Interviewer: What is the target?

Designer: A DUSAM domain-containing protein from Archangiaceae, possibly just one domain of it. The site is mostly helical, with a loop at the N-terminus.

Interviewer: The target sequence is: MNEPHDWDKVLGLYARLERNEAIEPNADVHALCRRVARDVAISDDDAERALLTTQGTETLVREMRRRIFEGSRRLSRAFAESDRRKKSGDVAGAREVLEGVLAVEIVPLYRQHATTMLDYVDDPED

The starting binder, a nanobody, is: EVQLVESGGGLVQPGGSLRLSCAASGRTSSLNTMAWFRQAPGQEREFVAGIIIPPGITLYADSVRGRFTNSRDNSKNTLYLQMNSLRAEDTAVYYCAADSGYLFLLDYQAENFKYWGQGTLVTVSS

A model of the two together, with the target as the first chain:
């Protein structure tokens, strides 16, 4: 049985909130929220405070989803624009696009992807 | 357009290895994401491994991380999936998929990929 990724599970919880369905507070949901909060750079203290109440848990799920979704969209747009500029010969512009992502992005995985793309942009072989 | 042709499937014992290939042809310069999906009998297609090109970022489903390796041939538009430590639950038809967008981890649902191969069967059986 293939287990869904933790981020998929959070998006599932978010979908329940969008349908006005309650998130049942149980140990599995709290453990998931703690793991994903770390993934998206929400401090342990903030996550624990949120998990004290049902409303706090729902707010946390919405914020984690926001960071996951908005960061993914930002990264997708930046990769497309950076690659377009590199292919047109504008290497400096291609770097600027990705540096712009790194200036605002706090999610560690998305920062890692942006850095990897920066290394590609600097490679003279395309 | 783009054509994808998988090969390398077969019968293998548990603990064994196989290497799948996906040869892409046609307008392949527009492809920025390639992936492997698999479908076991009675299941939906599920993501296995992906690669974002450029810059070569690899992504893996949790169930295969550490056992499967995605890679590509620099001189060809060919994606490889090296499958080690195979288990009975890896038995499935494996599909190659590709898209022109930059797709990150949570975008790896079947409906987000435009191009598909016909599949190659992998059977893991003692």
């Amino acid at each position: 049985m293939n287990e869904p990724h933790d981020w998929d599970k959070v998006l599932g919880l978010y979908a329940r909130l969008e349908r006005n369905e309650a998130i049942e507070p149980n140990a599995d949901v709290h453990a998931l929220c703690r793991r994903v909060a770390r993934d998206v750079a929400i401090s342990d203290d903030d996550a624990e405070r949120a998990l004290l109440t049902t409303q706090g848990t729902e707010t946390l799920v919405r914020e984690m989803r926001r960071r996951i979704f908005e960061g993914s969209r930002r990264l997708s747009r930046a990769f497309a624009e950076s690659d377009r500029r590199k292919k047109s010969g504008d290497v400096a512009g291609a770097r600027e696009v990705l540096e712009g992502v790194l200036a605002v992005e706090i999610v560690p995985l998305y920062r890692q992807h942006a850095t990897t793309m920066l290394d590609y942009v600097d490679d003279p072989e395309d | 357009e783009v054509q994808l042709v998988e090969s390398g499937g077969g019968l293998v014992q548990p603990g064994g290895s196989l290497r799948l290939s996906c040869a892409a042809s046609g307008r392949t310069s527009s492809l920025n994401t390639m992936a492997w999906f698999r479908q076991a009998p009675g299941q939906e297609r599920e993501f296995v491994a992906g690669i974002i090109i450029p810059p070569g970022i690899t992504l893996y489903a949790d169930s295969v991380r550490g056992r499967f390796t995605n890679s590509r041939d620099n001189s060809k538009n060919t994606l490889y999936l090296q499958m080690n430590s195979l288990r009975a639950e890896d038995t499935a038809v494996y599909y190659c998929a590709a898209d022109s967008g930059y797709l990150f981890l949570l975008d790896y649902q079947a409906e987000n990929f435009k191009y598909w191969g016909q599949g190659t069967l992998v059977t893991v059986s003692s």

How do they meet?

Designer: Numbering each chain sequentially, the binder's CDR2 lies against target F79, T116, M117 and Y120. Its CDR3 stretches from target D83 to W7 and L11, while framework E46 and S63 hydrogen-bond to target N2. All structures and outcomes here are model predictions, untested by experiment.

Interviewer: Each round changes the baseline, the best binder so far. We begin with P55→V + F104→M. In CDR2, P55 rests on target F79, T116, M117 and Y120; in CDR3, F104 contacts target L75, S76, F79 and H113. What happens?

Designer: Predicted binding is far weaker, with no reliable pose. Both rings may fit this largely nonpolar surface better than their replacements, but the effects can't be separated.

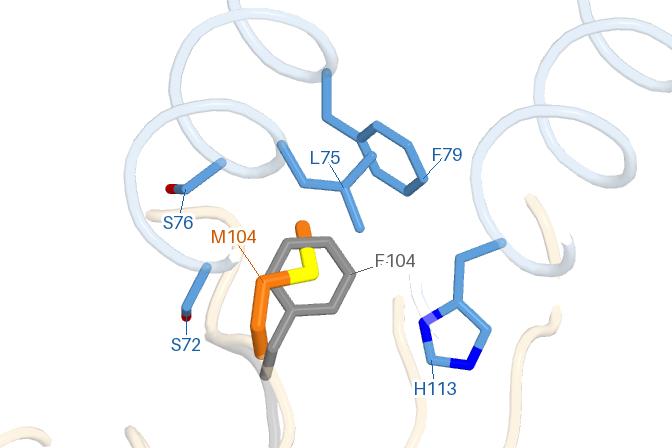
F104→M near target L75, F79 and H113, with the old side chain gray, the new one orange and target residues blue. Here and below, any dashes link polar atoms that lie close in one sampled model; the text goes by what most predictions agree on, which may be fewer bonds.

Interviewer: And Y102→F + L106→A, both in CDR3? Y102 touches target F79 and A80 and hydrogen-bonds to D83 and, through its backbone, S76. L106 contacts target W7, D8, L11 and I68.

Designer: The calculation strongly disfavors the pair, and placement becomes uncertain. Losing the hydroxyl, the leucine's bulk or both could be responsible.

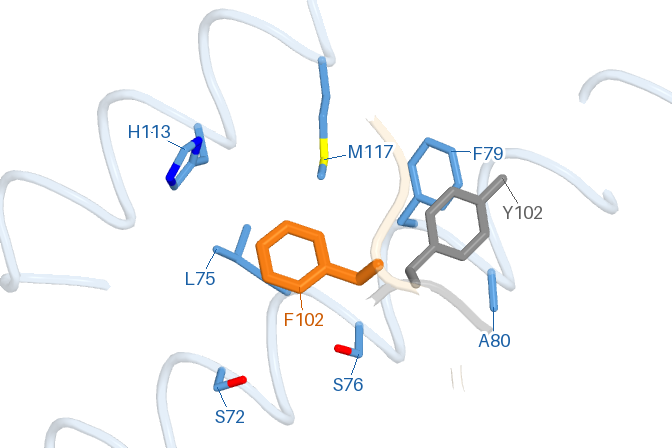
Y102→F near target S76, F79 and A80.

Interviewer: What about F104→S + D107→E? F104 sits against target L75 and F79, while CDR3's D107 only grazes target S72.

Designer: It comes out far behind in the prediction, without a dependable pose. I suspect serine leaves the nonpolar surface uncovered, though neither change is isolated.

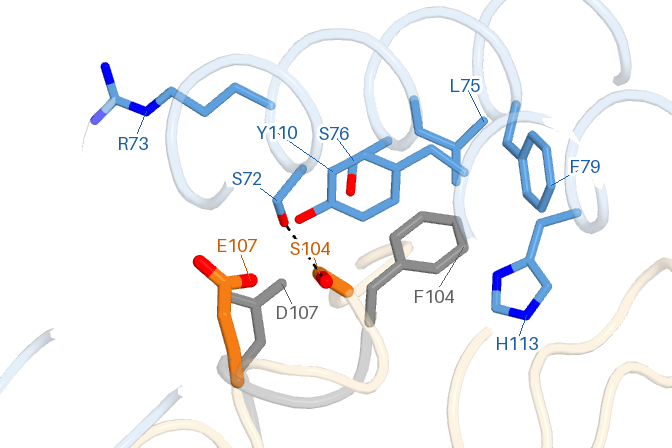
F104→S + D107→E near target S72, L75 and F79.

Interviewer: How does I57→R fare? This CDR2 isoleucine lies on target F79, H113 and T116.

Designer: It underperforms badly in silico, with no trustworthy arrangement. A long, charged side chain probably fits poorly where a compact hydrophobe meets the target's rings.

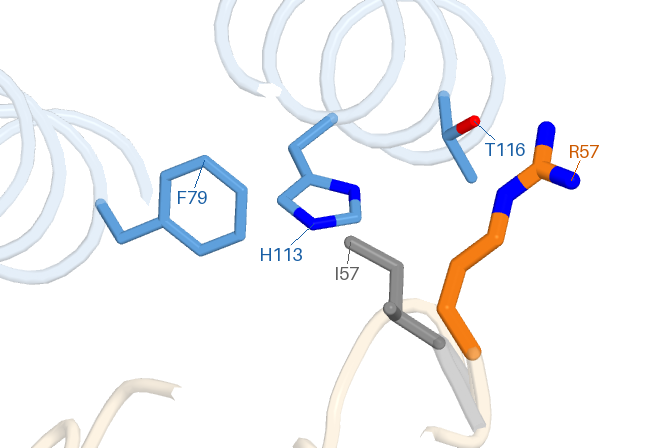
I57→R, overlaid on the earlier pose, near target F79, H113 and T116.

Interviewer: And L105→D + L106→P? These CDR3 leucines contact target H5 and the patch around target W7 and L11, respectively.

Designer: The pair is computed to be highly unfavorable, and the pose is unresolved. Burying aspartate's charge could be costly, but proline's share is unknown from this round.

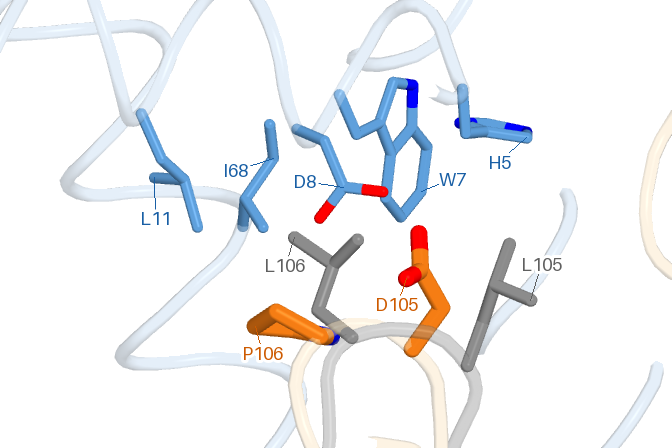
L105→D + L106→P, overlaid on the earlier pose, near target H5, W7 and L11.

Interviewer: What does F104→W do, replacing the ring against target L75, S76, F79 and H113?

Designer: Predicted binding is much weaker, again without a credible pose. Tryptophan is aromatic too, so phenylalanine's size and shape seem to matter.

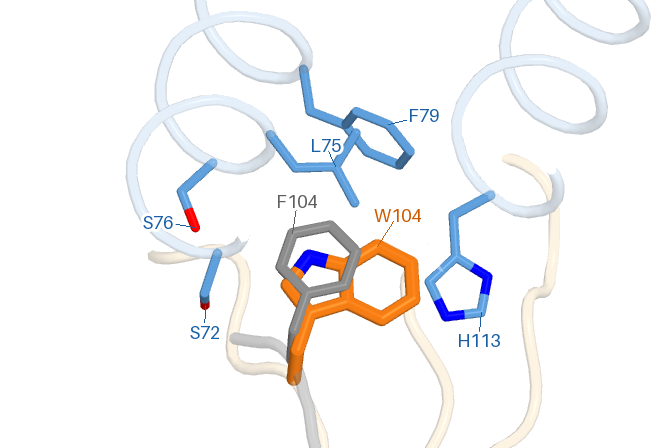
F104→W, overlaid on the earlier pose, near target L75, F79 and H113.

Interviewer: Next is D99→A + D107→E. CDR3's D99 has no lasting target contact, and D107 brushes target S72. The result?

Designer: The calculation favors it, and it becomes the baseline. A99 stays off the target and E107 still just brushes S72, so contacts don't explain the gain.

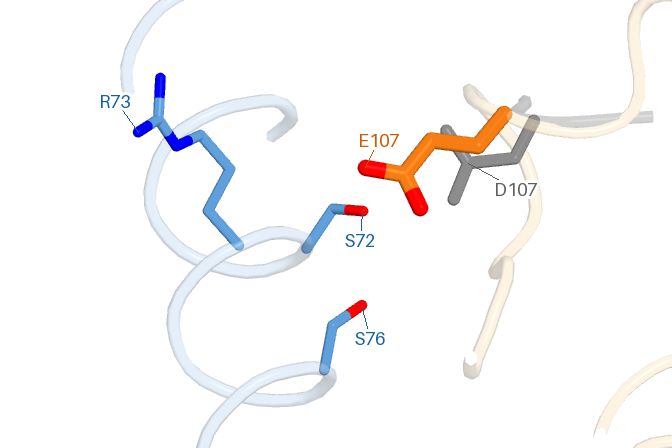
D107→E near target S72, R73 and S76.

Interviewer: What about L106→P alone? The leucine now touches target W7, L11 and I68.

Designer: It outperforms the baseline in silico and is carried forward. Proline stays on target L11 and I68, though not W7, and may steady the loop while remaining nonpolar. That casts suspicion on L105→D in the earlier pairing, although the background differs.

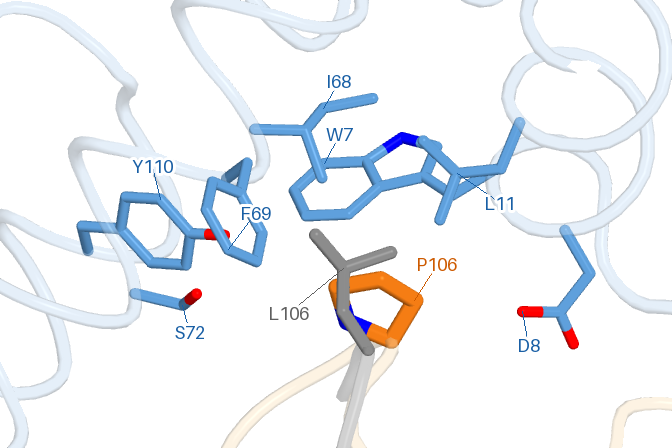
L106→P near target W7, L11 and I68.

Interviewer: And L105→E + Y108→L? L105 contacts target H5 and W7, with a backbone hydrogen bond to target Y110. CDR3's Y108 has no consistent contact.

Designer: This comes out behind in the prediction. E105 keeps W7 and the backbone bond but loses H5, L108 stays clear, and E107 gains a hydrogen bond to target S72. Acid at binder position 105 again looks unwelcome, though it is again paired.

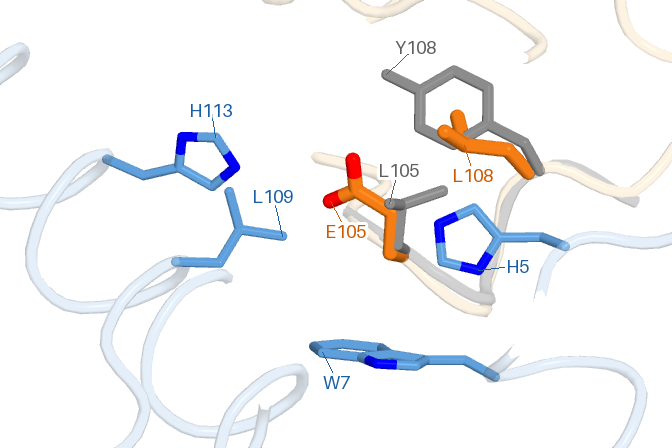
L105→E + Y108→L near target H5, W7 and L109.

Interviewer: How about Y102→V + F104→Q? Both rings lie on target F79, and Y102 also bonds to target S76 and D83.

Designer: The calculation heavily disfavors this, giving no convincing pose. Removing both aromatics probably strips much of the cover from target F79.

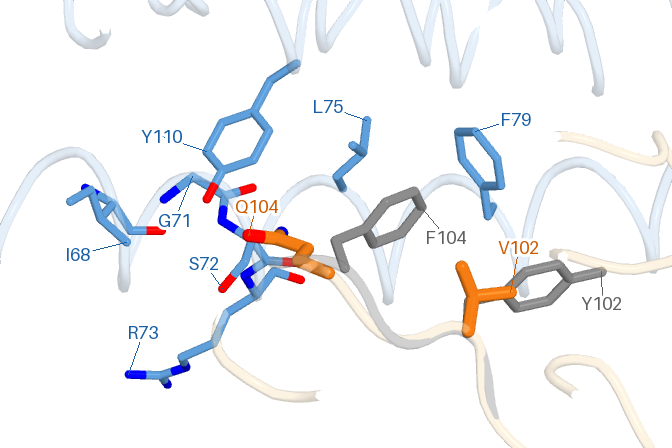
Y102→V + F104→Q, overlaid on the earlier pose, near target S72, L75 and F79.

Interviewer: And Y102→S + E107→F? Y102 spans target S76, F79, A80 and D83, while E107 skims target S72 and S76.

Designer: Predicted binding is far weaker, and the binder has no settled position. Serine keeps a hydroxyl but lacks tyrosine's reach and ring; the new phenylalanine could also interfere.

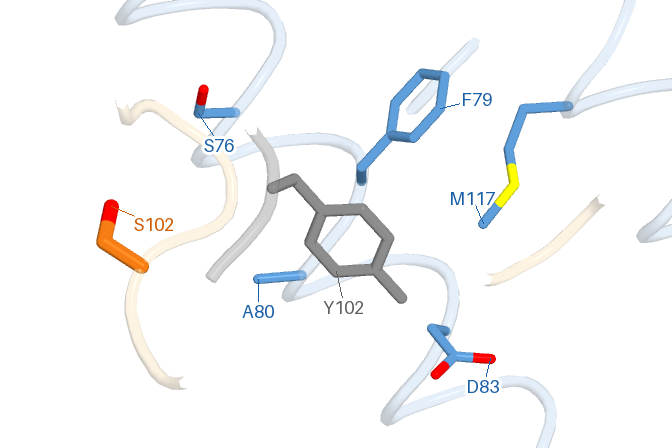
Y102→S, overlaid on the earlier pose, near target F79, A80 and D83.

Interviewer: What happens with P106→A, where proline rests on target L11 and I68?

Designer: It is computed to be unfavorable. Alanine only grazes target W7, D8, L11, I68 and F69, although E107 gains a hydrogen bond to target S72. It probably offers too little surface and rigidity.

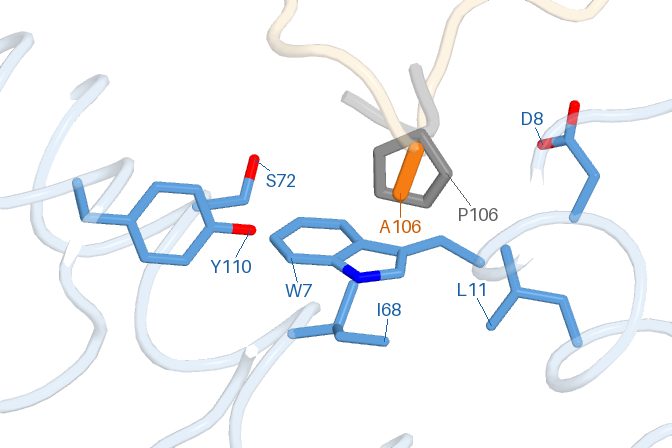
P106→A near target W7, L11 and I68.

Interviewer: And P54→K? This CDR2 proline contacts target D83, M117 and Y120.

Designer: Predicted binding is about the same, so the baseline stands. Lysine keeps Y120 and forms a salt bridge with target E125. That may offset its lost contacts, along with the loss of P55's contact with target F79 and Y102's bond to target D83.

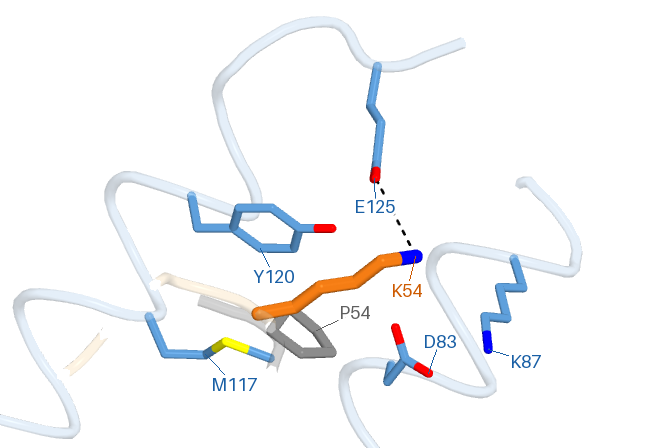
P54→K near target D83, Y120 and E125.

Interviewer: What about P54→S + L59→P? P54 has those same contacts, and CDR2's L59 has no steady partner.

Designer: It underperforms in silico. Serine touches and hydrogen-bonds to target Y120, while P59 stays clear. P55 and Y102 suffer the same losses as with lysine, perhaps now uncompensated, though P59 could also distort the loop.

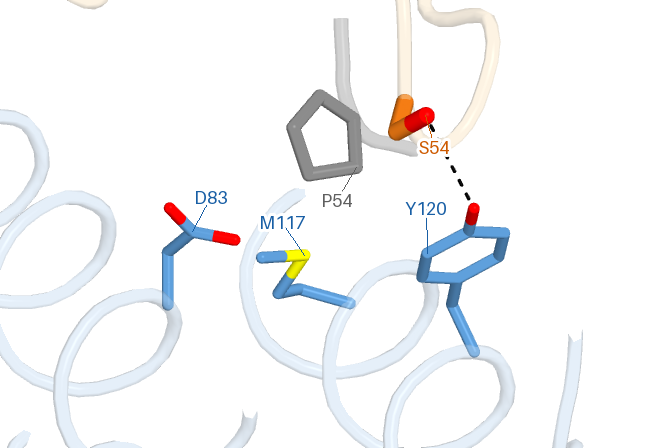
P54→S near target D83, M117 and Y120.

Interviewer: And P55→G, at the proline against target F79, T116, M117 and Y120?

Designer: It comes out far behind in the prediction. Glycine merely skims T116 and Y120, and binder P54 loses target D83. Proline likely both fills this spot and holds CDR2 in shape.

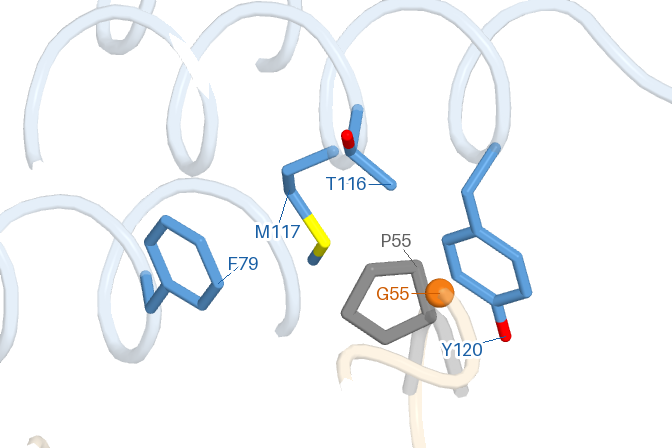
P55→G near target F79, T116, M117 and Y120.

Interviewer: How does Q109→H + K114→D fare? In the binder's CDR3, Q109 hydrogen-bonds to target D8, and K114 makes no regular contact.

Designer: Predicted binding is stronger, making this the baseline. H109 keeps the D8 bond, D114 stays off the target, and binder L105 gains contact with target L109. The loop may sit better, but neither change can be credited alone.

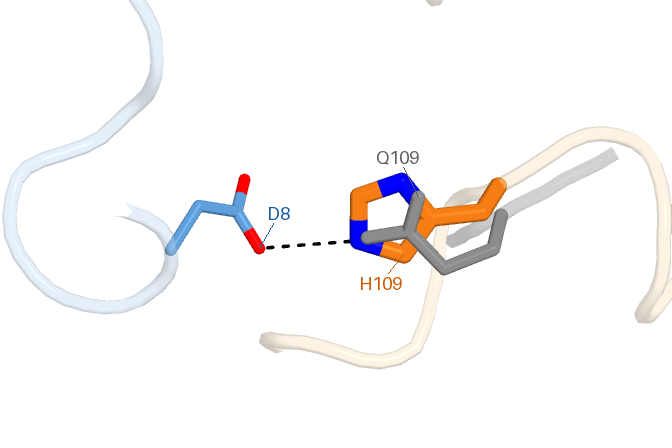
Q109→H near target D8.

Interviewer: And L59→N + L105→I? L59 has no steady partner; L105 contacts target H5, W7 and L109 and bonds through its backbone to target Y110.

Designer: It comes out level in the prediction and isn't kept. N59 brushes target H113, and I105 retains everything except target L109. A similar hydrophobe seems tolerated.

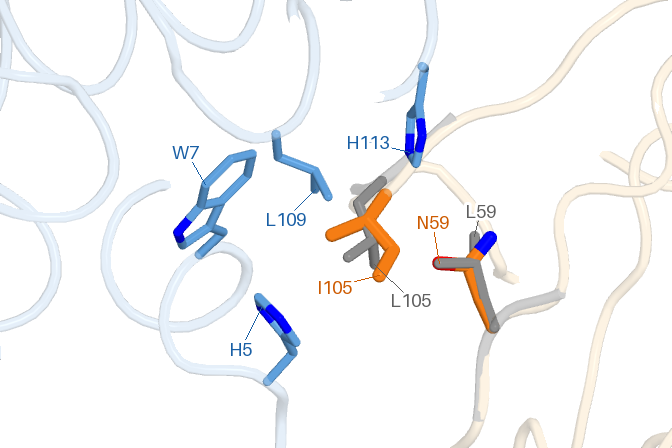
L59→N + L105→I near target H5, W7, L109 and H113.

Interviewer: What about P55→S + Y102→R? P55 lies between target F79 and Y120, and Y102 touches target F79 and bonds to D83.

Designer: The pair is computed to be very unfavorable, with no reliable pose. Arginine could in principle pair with target D83, but both rings on target F79 are gone, which probably matters more.

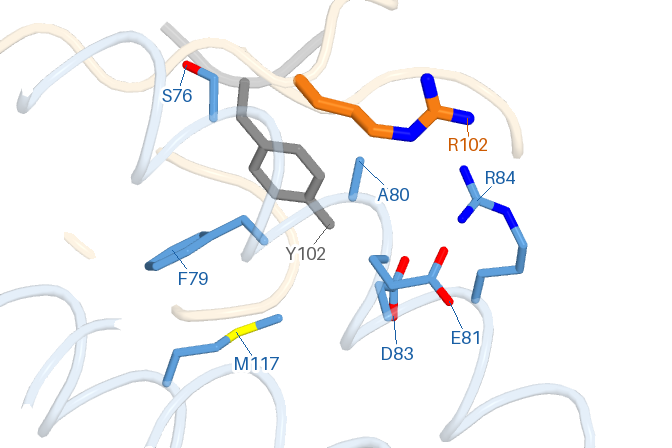
Y102→R, overlaid on the earlier pose, near target F79, A80 and D83.

Interviewer: Which design is best overall?

Designer: The one carrying D99→A + L106→P + D107→E + Q109→H + K114→D. It far outperforms the start in silico, with a confidently predicted interface.

Its sequence is: EVQLVESGGGLVQPGGSLRLSCAASGRTSSLNTMAWFRQAPGQEREFVAGIIIPPGITLYADSVRGRFTNSRDNSKNTLYLQMNSLRAEDTAVYYCAAASGYLFLPEYHAENFDYWGQGTLVTVSS

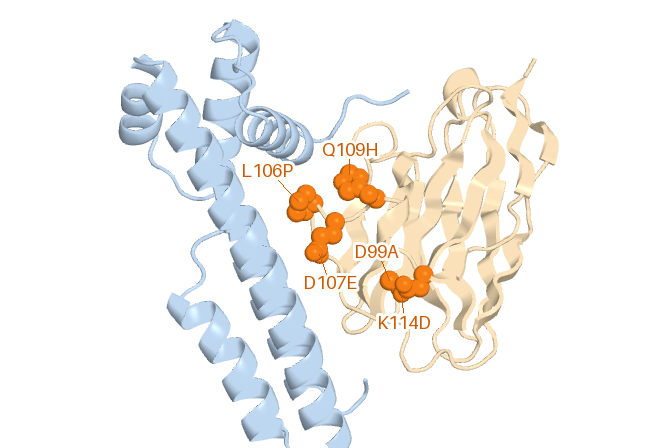
The final complex, with the target pale blue, the binder pale orange and side chains that differ from the start as orange spheres.

Interviewer: So what does this target want from a binder?

Designer: The predictions favor close nonpolar packing around target F79, supplied by binder I52, P55, I57, Y102 and F104. Single changes support proline at 55, a compact hydrophobe at 57 and phenylalanine at 104. Tyrosine at 102 looks worth keeping, though it was never changed alone.

Near target W7, L11 and I68, they favor leucine or isoleucine at binder position 105 and proline at 106. The modelled interface also retains hydrogen bonds from binder H109 to target D8 and from the framework to target N2. Binder position 54 tolerates a lysine reaching target E125.

The calculations argue against glycine at binder position 55, arginine at 57, tryptophan at 104, alanine at 106 and, less certainly, acids at 105. Every predicted gain comes from CDR3 changes that leave the residues around target F79 intact.